Researcher: Which surface does the binder cover on this target, a ParE-like toxin of a type II ParDE toxin-antitoxin system from the Bacteroidota/Chlorobiota group? The binder is a 78-residue minibinder.

Target: MNFDVLVEPLAKEDIQQAIIFYEERKEGLGKESELELHHYFKILETNPFFQIKYDSVHCLPLKKFPFMIHFTLNEEYRKVIVRAVFHTSRNPQEWGTR

Starting design: GIDEDLSEEVKEIIAEPIRGWLKQAIKVLKKFLKKQKDPKKRKRIKKLIKLFKKLKKNPLEFTPEQMLAFKEVYKDNQ

Modelled complex:
Amino acid sequence: MNFDVLVEPLAKEDIQQAIIFYEERKEGLGKESELELHHYFKILETNPFFQIKYDSVHCLPLKKFPFMIHFTLNEEYRKVIVRAVFHTSRNPQEWGTR
Amino acid sequence: GIDEDLSEEVKEIIAEPIRGWLKQAIKVLKKFLKKQKDPKKRKRIKKLIKLFKKLKKNPLEFTPEQMLAFKEVYKDNQ
Repeated sequence: MNFDVLVEPLAKEDIQQAIIFYEERKEGLGKESELELHHYFKILETNPFFQIKYDSVHCLPLKKFPFMIHFTLNEEYRKVIVRAVFHTSRNPQEWGTR
Repeated sequence: GIDEDLSEEVKEIIAEPIRGWLKQAIKVLKKFLKKQKDPKKRKRIKKLIKLFKKLKKNPLEFTPEQMLAFKEVYKDNQ
């Protein structure tokens, strides 16, 4: 019953920028944020149904770092498509348009 | 939510961008409020502005659900 988690290029860019943001400010902190994000991606492989939903987009907030994973779910093909990873290092307007 | 056992240095690294985000989000919401005519939508915007102003004083209480609330309001006011 596992889902394939696929991260779109723009979401990969979101993640990389947030990791760099933290690592520039304290060595190792970017890695800590990446590890928490990885933990949540593993959760999505087995339980993509735990989320806050609007329209067809599912939202999964992280607990330690201020990330929010936005994904769409294709149950027929067992795919989770991560469309964006919101982080407070981005302007609210950038978030609002995606 | 930020873990309580994080160092004070790490807490500030996390808190500062949250304060900046909230400051900018309030500016956006105020622009929407000037243009919005629907009393129910205006009330929702005002409520969110009030909440975000409060959170600037305690940024580590900011939650991702509040980010989602902002996105929903943004979508309704584009």

Modeller: It covers a largely hydrophobic surface edged with charges. The binder's first helix runs from target Y22, K26 and L29 past F65 and T88 to P92. Its third helix lies over target Y54, C59, M68, F86 and W95. All structures and binding changes here are computed, with no measurement to confirm them.

Researcher: What does I2→Q do in the binder's opening loop?

Modeller: It is predicted to be tolerated, with no real change. Both side chains only graze target K64, so the position seems to contribute little. The starting design stays.

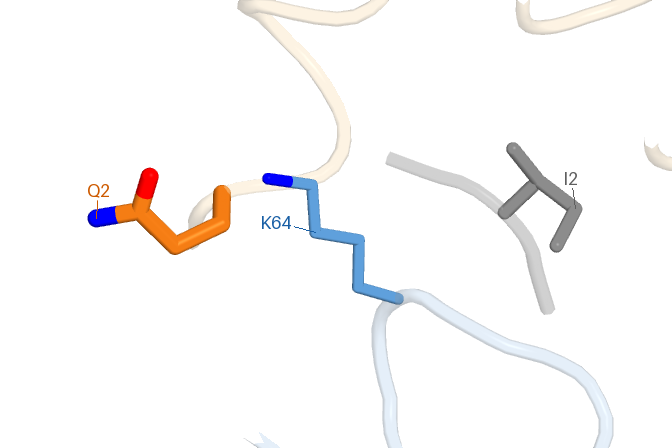
I2→Q near target K64, with the old binder laid onto the new pose, the old side chain gray, the new one orange and target residues blue. The close-ups each come from a single predicted structure, whose polar contacts are dashed; the description keeps to bonds found in a majority of the models.

Researcher: And E9→M, in the first helix?

Modeller: That variant scores below the starting design. Methionine still lies against target K26, but it is uncharged and cannot keep glutamate's salt bridge, which probably explains the loss.

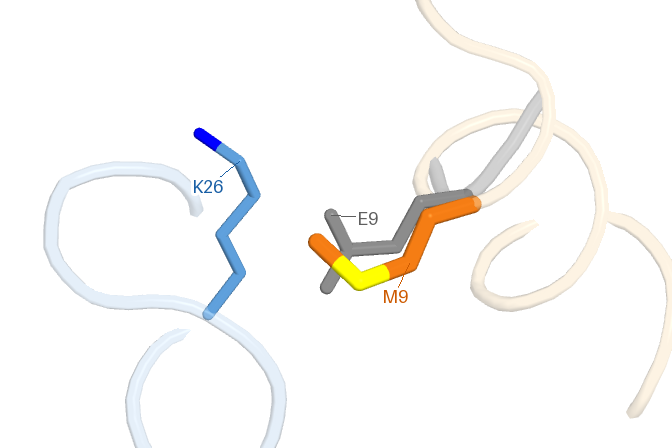
E9→M beside target K26.

Researcher: What about I13→H, I14→K and E65→Y together?

Modeller: The combination is predicted to be very damaging, and no reliable pose emerges. Originally, I13 rests on target Y22, R25, K26 and L29, and I14 on F65 and P66, while binder E65 has no lasting contact. Polar replacements plausibly spoil the hydrophobic packing, though no single mutation can be blamed.

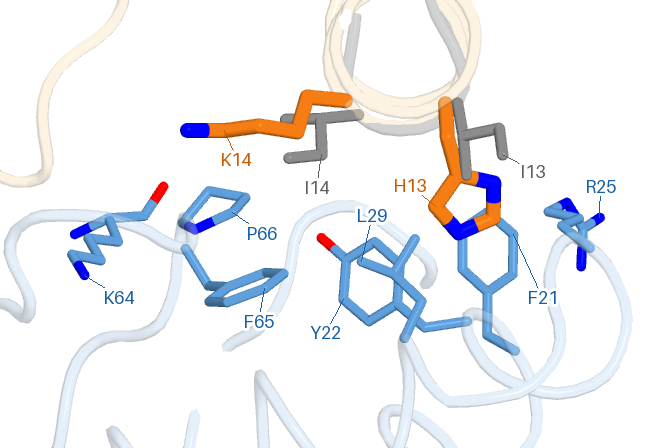
I13→H and I14→K, laid onto the earlier pose, near target Y22, L29, F65 and P66.

Researcher: How do A25→I, L68→G and E72→D fare?

Modeller: They score below the starting design. Position 25 keeps target P92, and neither acid at 72 makes steady contact. Glycine gives up leucine's packing against target Y54, C59 and M68 and may loosen the third helix, making it the likeliest cause, though it is not isolated.

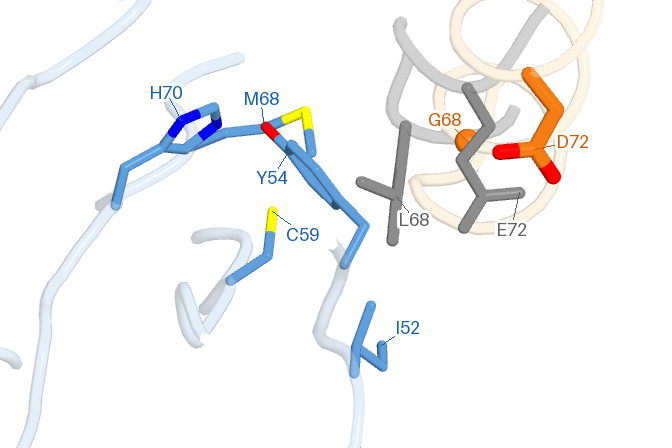
L68→G and E72→D near target Y54, C59 and M68.

Researcher: And E9→G with Q24→F and P64→V?

Modeller: This variant scores far below the starting design. Glycine cannot form the salt bridge to target K26, while the other mutations replace residues touching target P92, P61 and M68. The new pose is too uncertain to apportion the damage.

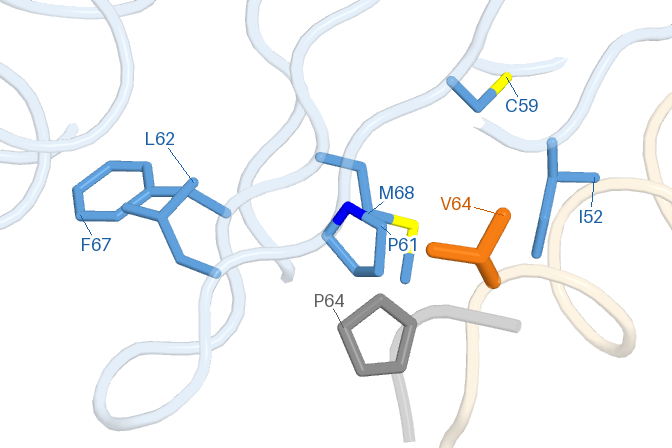
P64→V near target P61, L62, F67 and M68.

Researcher: What happens with M67→L, in the third helix?

Modeller: It is predicted to be damaging. Leucine keeps target F86 but trades T88 for M68. Methionine's flexible, unbranched chain may fit better, although contacts gained elsewhere leave the explanation uncertain.

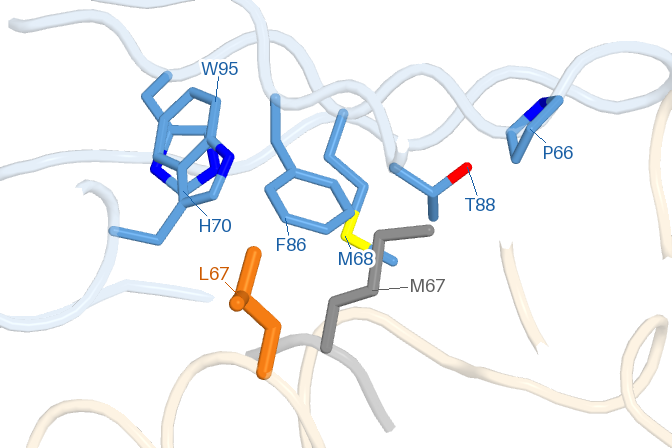
M67→L among target M68, F86 and T88.

Researcher: And I13→W alone?

Modeller: The prediction is severe damage, with no dependable pose. Isoleucine fits among target Y22, R25, K26 and L29, where a large indole ring probably lacks room.

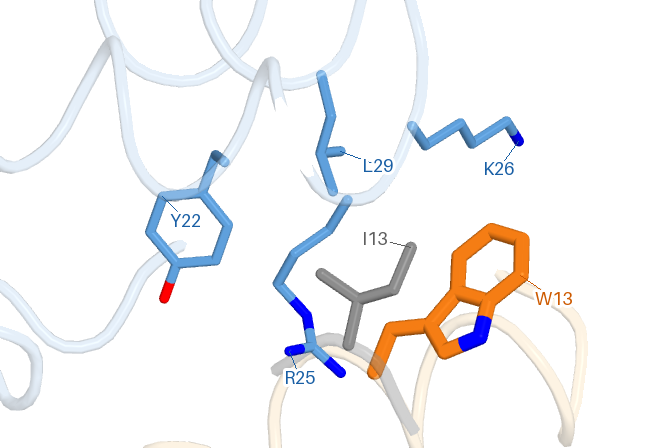
I13→W beside target Y22, R25, K26 and L29.

Researcher: What about L6→F, just before the first helix?

Modeller: It scores above the starting design and becomes the best design so far. Leucine has no consistent partner, whereas phenylalanine reaches target K64 and F65. Its broad ring plausibly adds hydrophobic contact, outweighing binder D3's lost packing on K64.

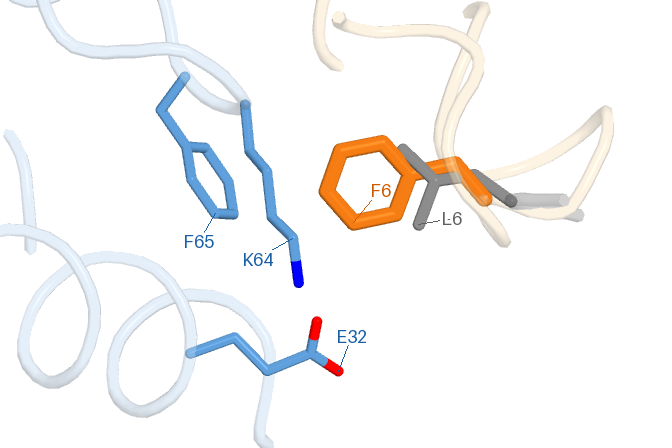
L6→F beside target E32, K64 and F65.

Researcher: With F6 in place, what does V10→M do?

Modeller: It scores far below the best design so far. Valine touches target K26 and L29, but methionine keeps only K26. The spot seems to need a compact side chain, though one lost contact hardly explains so large a drop.

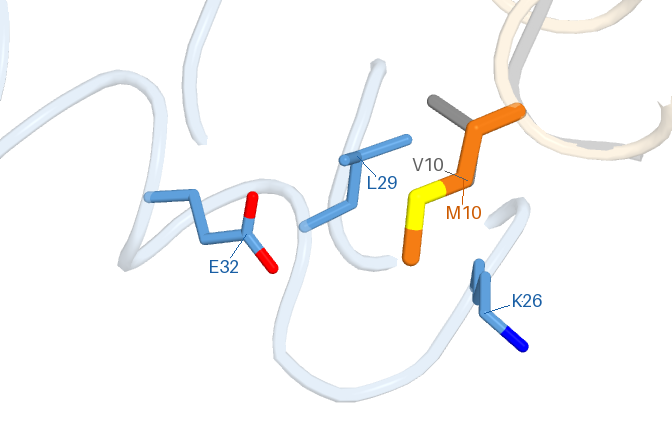
V10→M near target K26, L29 and E32.

Researcher: And I18→F, further along that helix?

Modeller: This mutation is predicted to be damaging. The ring keeps target T88 and adds P66 and F86, but binder E9 loses its salt bridge, V10 loses target L29, and I13 loses target Y22. The extra bulk may shift the helix, so local gains come at a cost elsewhere.

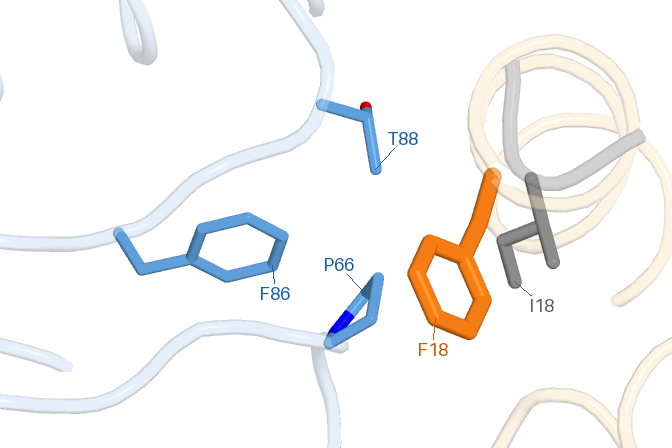
I18→F beside target P66, F86 and T88.

Researcher: How does P64→S fare, at the start of the third helix?

Modeller: It is predicted to be advantageous and is carried forward. Proline rests on target P61, P66, F67 and M68. Serine retains only the P61 packing but hydrogen-bonds to the backbone of target L62 and F67. Unlike proline it can donate hydrogen bonds, which probably suits these exposed backbone groups.

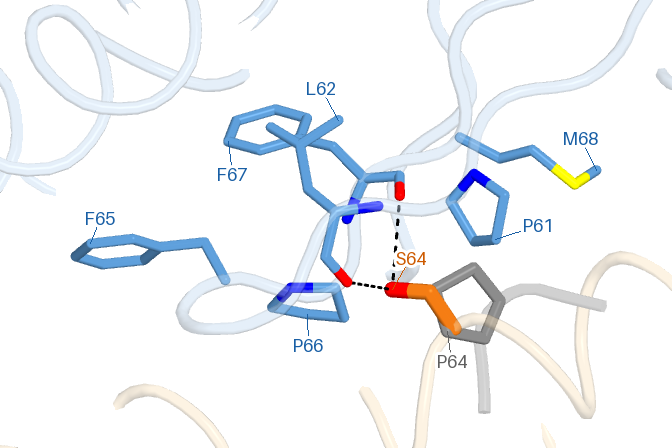
P64→S near target P61, L62, F67 and M68.

Researcher: What about Q24→N, Q66→Y and K71→Y?

Modeller: Together they score above the best design so far, and all are kept. Position 24 still touches target P92, and 66 has no steady partner before or after. Tyrosine at 71 loses lysine's hydrogen bonds to target Y54 and the W95 backbone, but keeps packing on M68, H70 and W95 and adds C59. A ring may fill that hydrophobic patch better, although the credit belongs to the set.

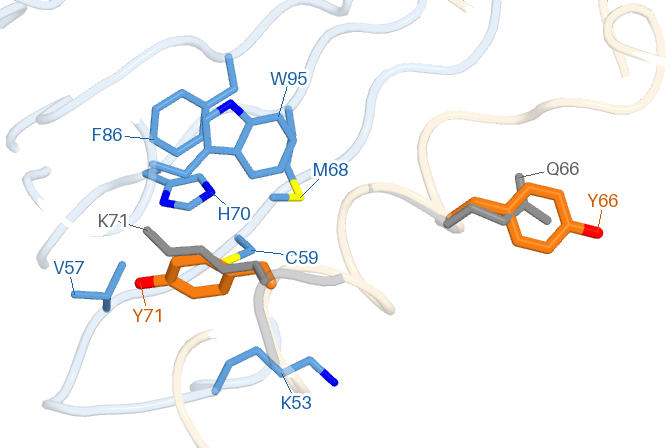
K71→Y and Q66→Y, with target C59, M68, H70 and W95.

Researcher: And P17→S, W21→L and Y74→V?

Modeller: The variant scores below the best design so far. Serine keeps target F21 but swaps packing on T88 and S89 for a hydrogen bond to T88. Leucine retains tryptophan's partners, target T88, P92 and W95, with less surface to offer. Valine loses target G96 and the hydrogen bond to the Q93 backbone. Any of these could contribute.

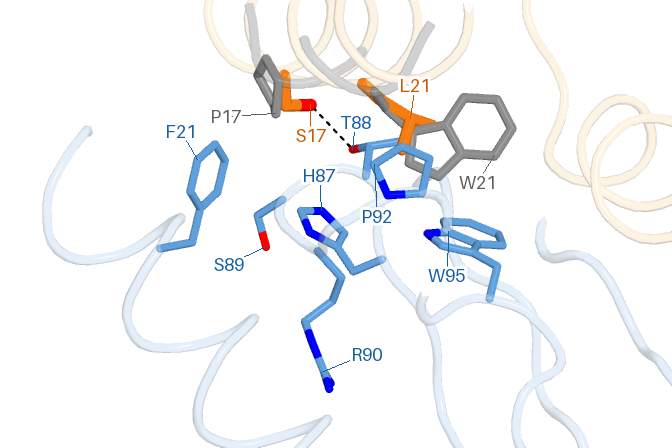
W21→L and P17→S near target F21, T88, P92 and W95.

Researcher: What does V28→L do, late in the first helix?

Modeller: It is predicted to be tolerated, scoring about level, and is not kept. Both residues touch target Q93, so the extra carbon finds no new partner. Binder Y74 loses its hydrogen bond at no evident cost.

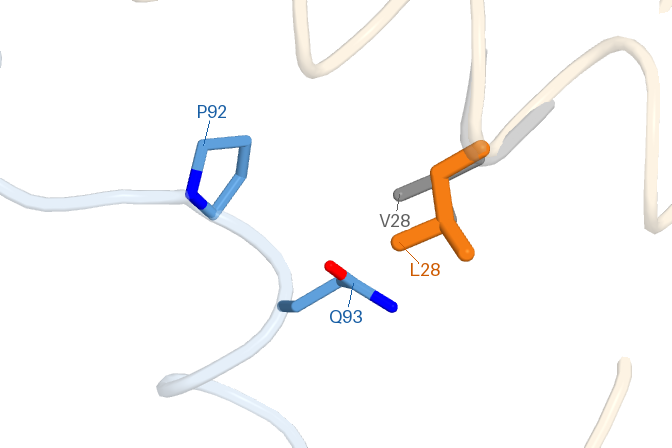
V28→L beside target P92 and Q93.

Researcher: How about A25→Q, F70→R and Y71→F?

Modeller: Heavy damage is predicted. Glutamine only brushes target P92, and arginine loses P92 while keeping W95. Phenylalanine at 71 leaves target C59, M68, H70 and W95 for Y54, and binder M67 loses target F86 and H87. The hydrophobic centre appears disrupted, but the mutations' effects cannot be separated.

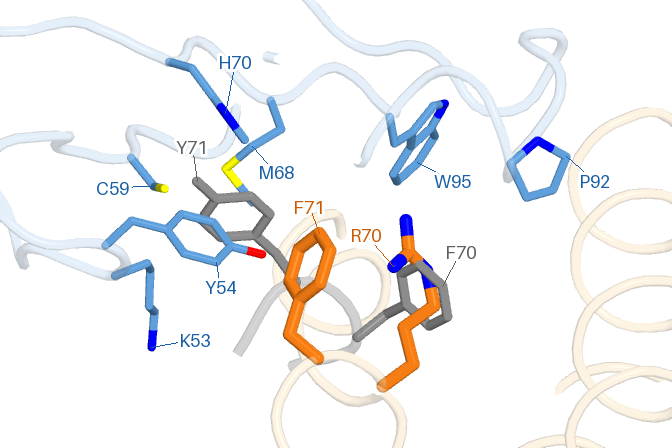
Y71→F and F70→R near target Y54, M68, P92 and W95.

Researcher: And Y74→V by itself?

Modeller: It scores about the same as the best design so far, which stays. Valine loses the bond to target Q93 and hardly reaches G96, but binder K75 and Q78 pick up G96, perhaps compensating. This suggests the earlier loss involving Y74→V owes more to P17→S, W21→L or both.

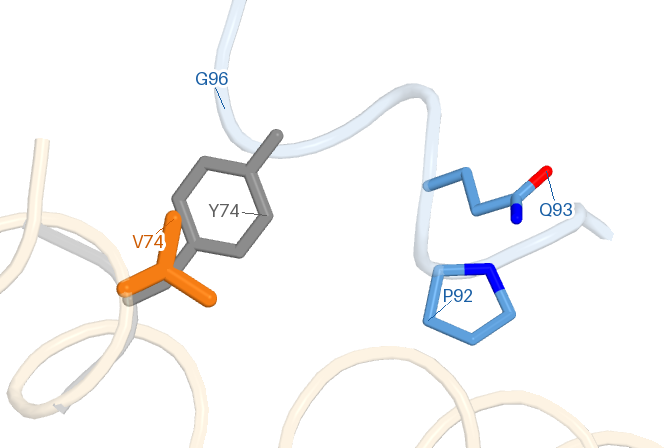
Y74→V near target P92, Q93 and G96.

Researcher: What about D3→E, F70→Y and Y74→M?

Modeller: They are predicted to be tolerated, without a gain, and are not kept. The longer glutamate reaches target K64 more fully. Tyrosine preserves packing on target P92 and W95 and adds a hydrogen bond to the P92 backbone, while methionine touches Q93 and G96 but loses the Q93 bond. These exchanges may be minor or may cancel.

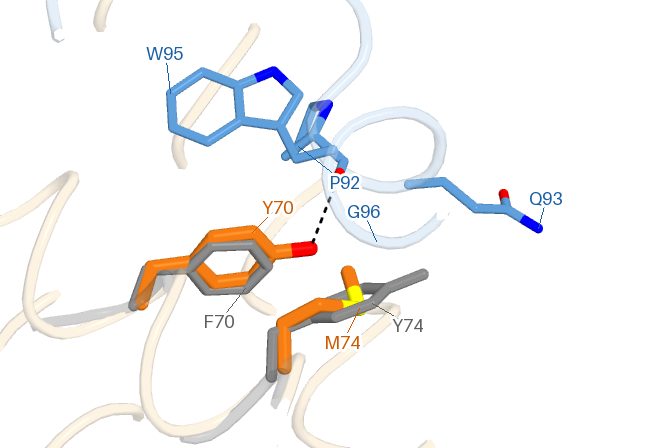
Y74→M and F70→Y near target P92, Q93, W95 and G96.

Researcher: Which design is best overall?

Modeller: The one carrying L6→F, Q24→N, P64→S, Q66→Y and K71→Y. It scores far above the start, and its interface is confidently predicted.

Final design: GIDEDFSEEVKEIIAEPIRGWLKNAIKVLKKFLKKQKDPKKRKRIKKLIKLFKKLKKNPLEFTSEYMLAFYEVYKDNQ

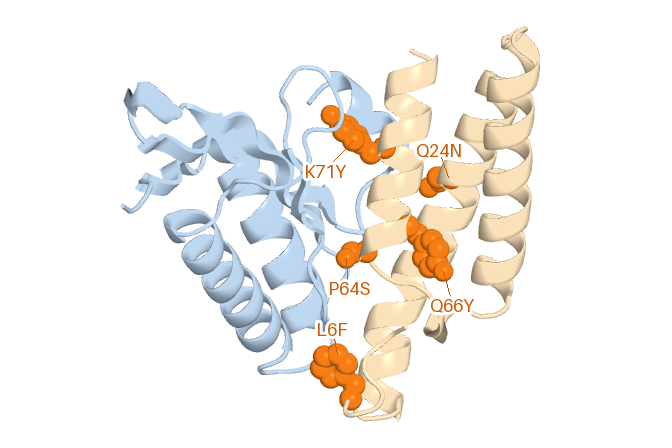
The whole final complex, with the target pale blue, the binder pale orange and side chains that differ from the start as orange spheres.

Researcher: What does this target want from a binder?

Modeller: The predictions favor an aromatic ring at binder position 6 against target K64 and F65, and an acid at 9 for target K26. The first helix needs closely fitting hydrophobic residues, binder V10, I13 and I18, and enlarging any of them scores lower. In the third helix, the predictions favor a small hydrogen-bond donor at 64, facing the target backbone, and methionine at 67 against target F86 and T88.

Evidence from combined mutations also supports keeping binder I14, P17, W21 and L68, a ring at 70 against target P92 and W95, and tyrosine at 71 over target C59, M68 and H70. Binder positions 2, 28 and 74 appear more forgiving. The changes to avoid are those that crowd the first helix, remove its salt bridge, or put charge or glycine into the hydrophobic contacts.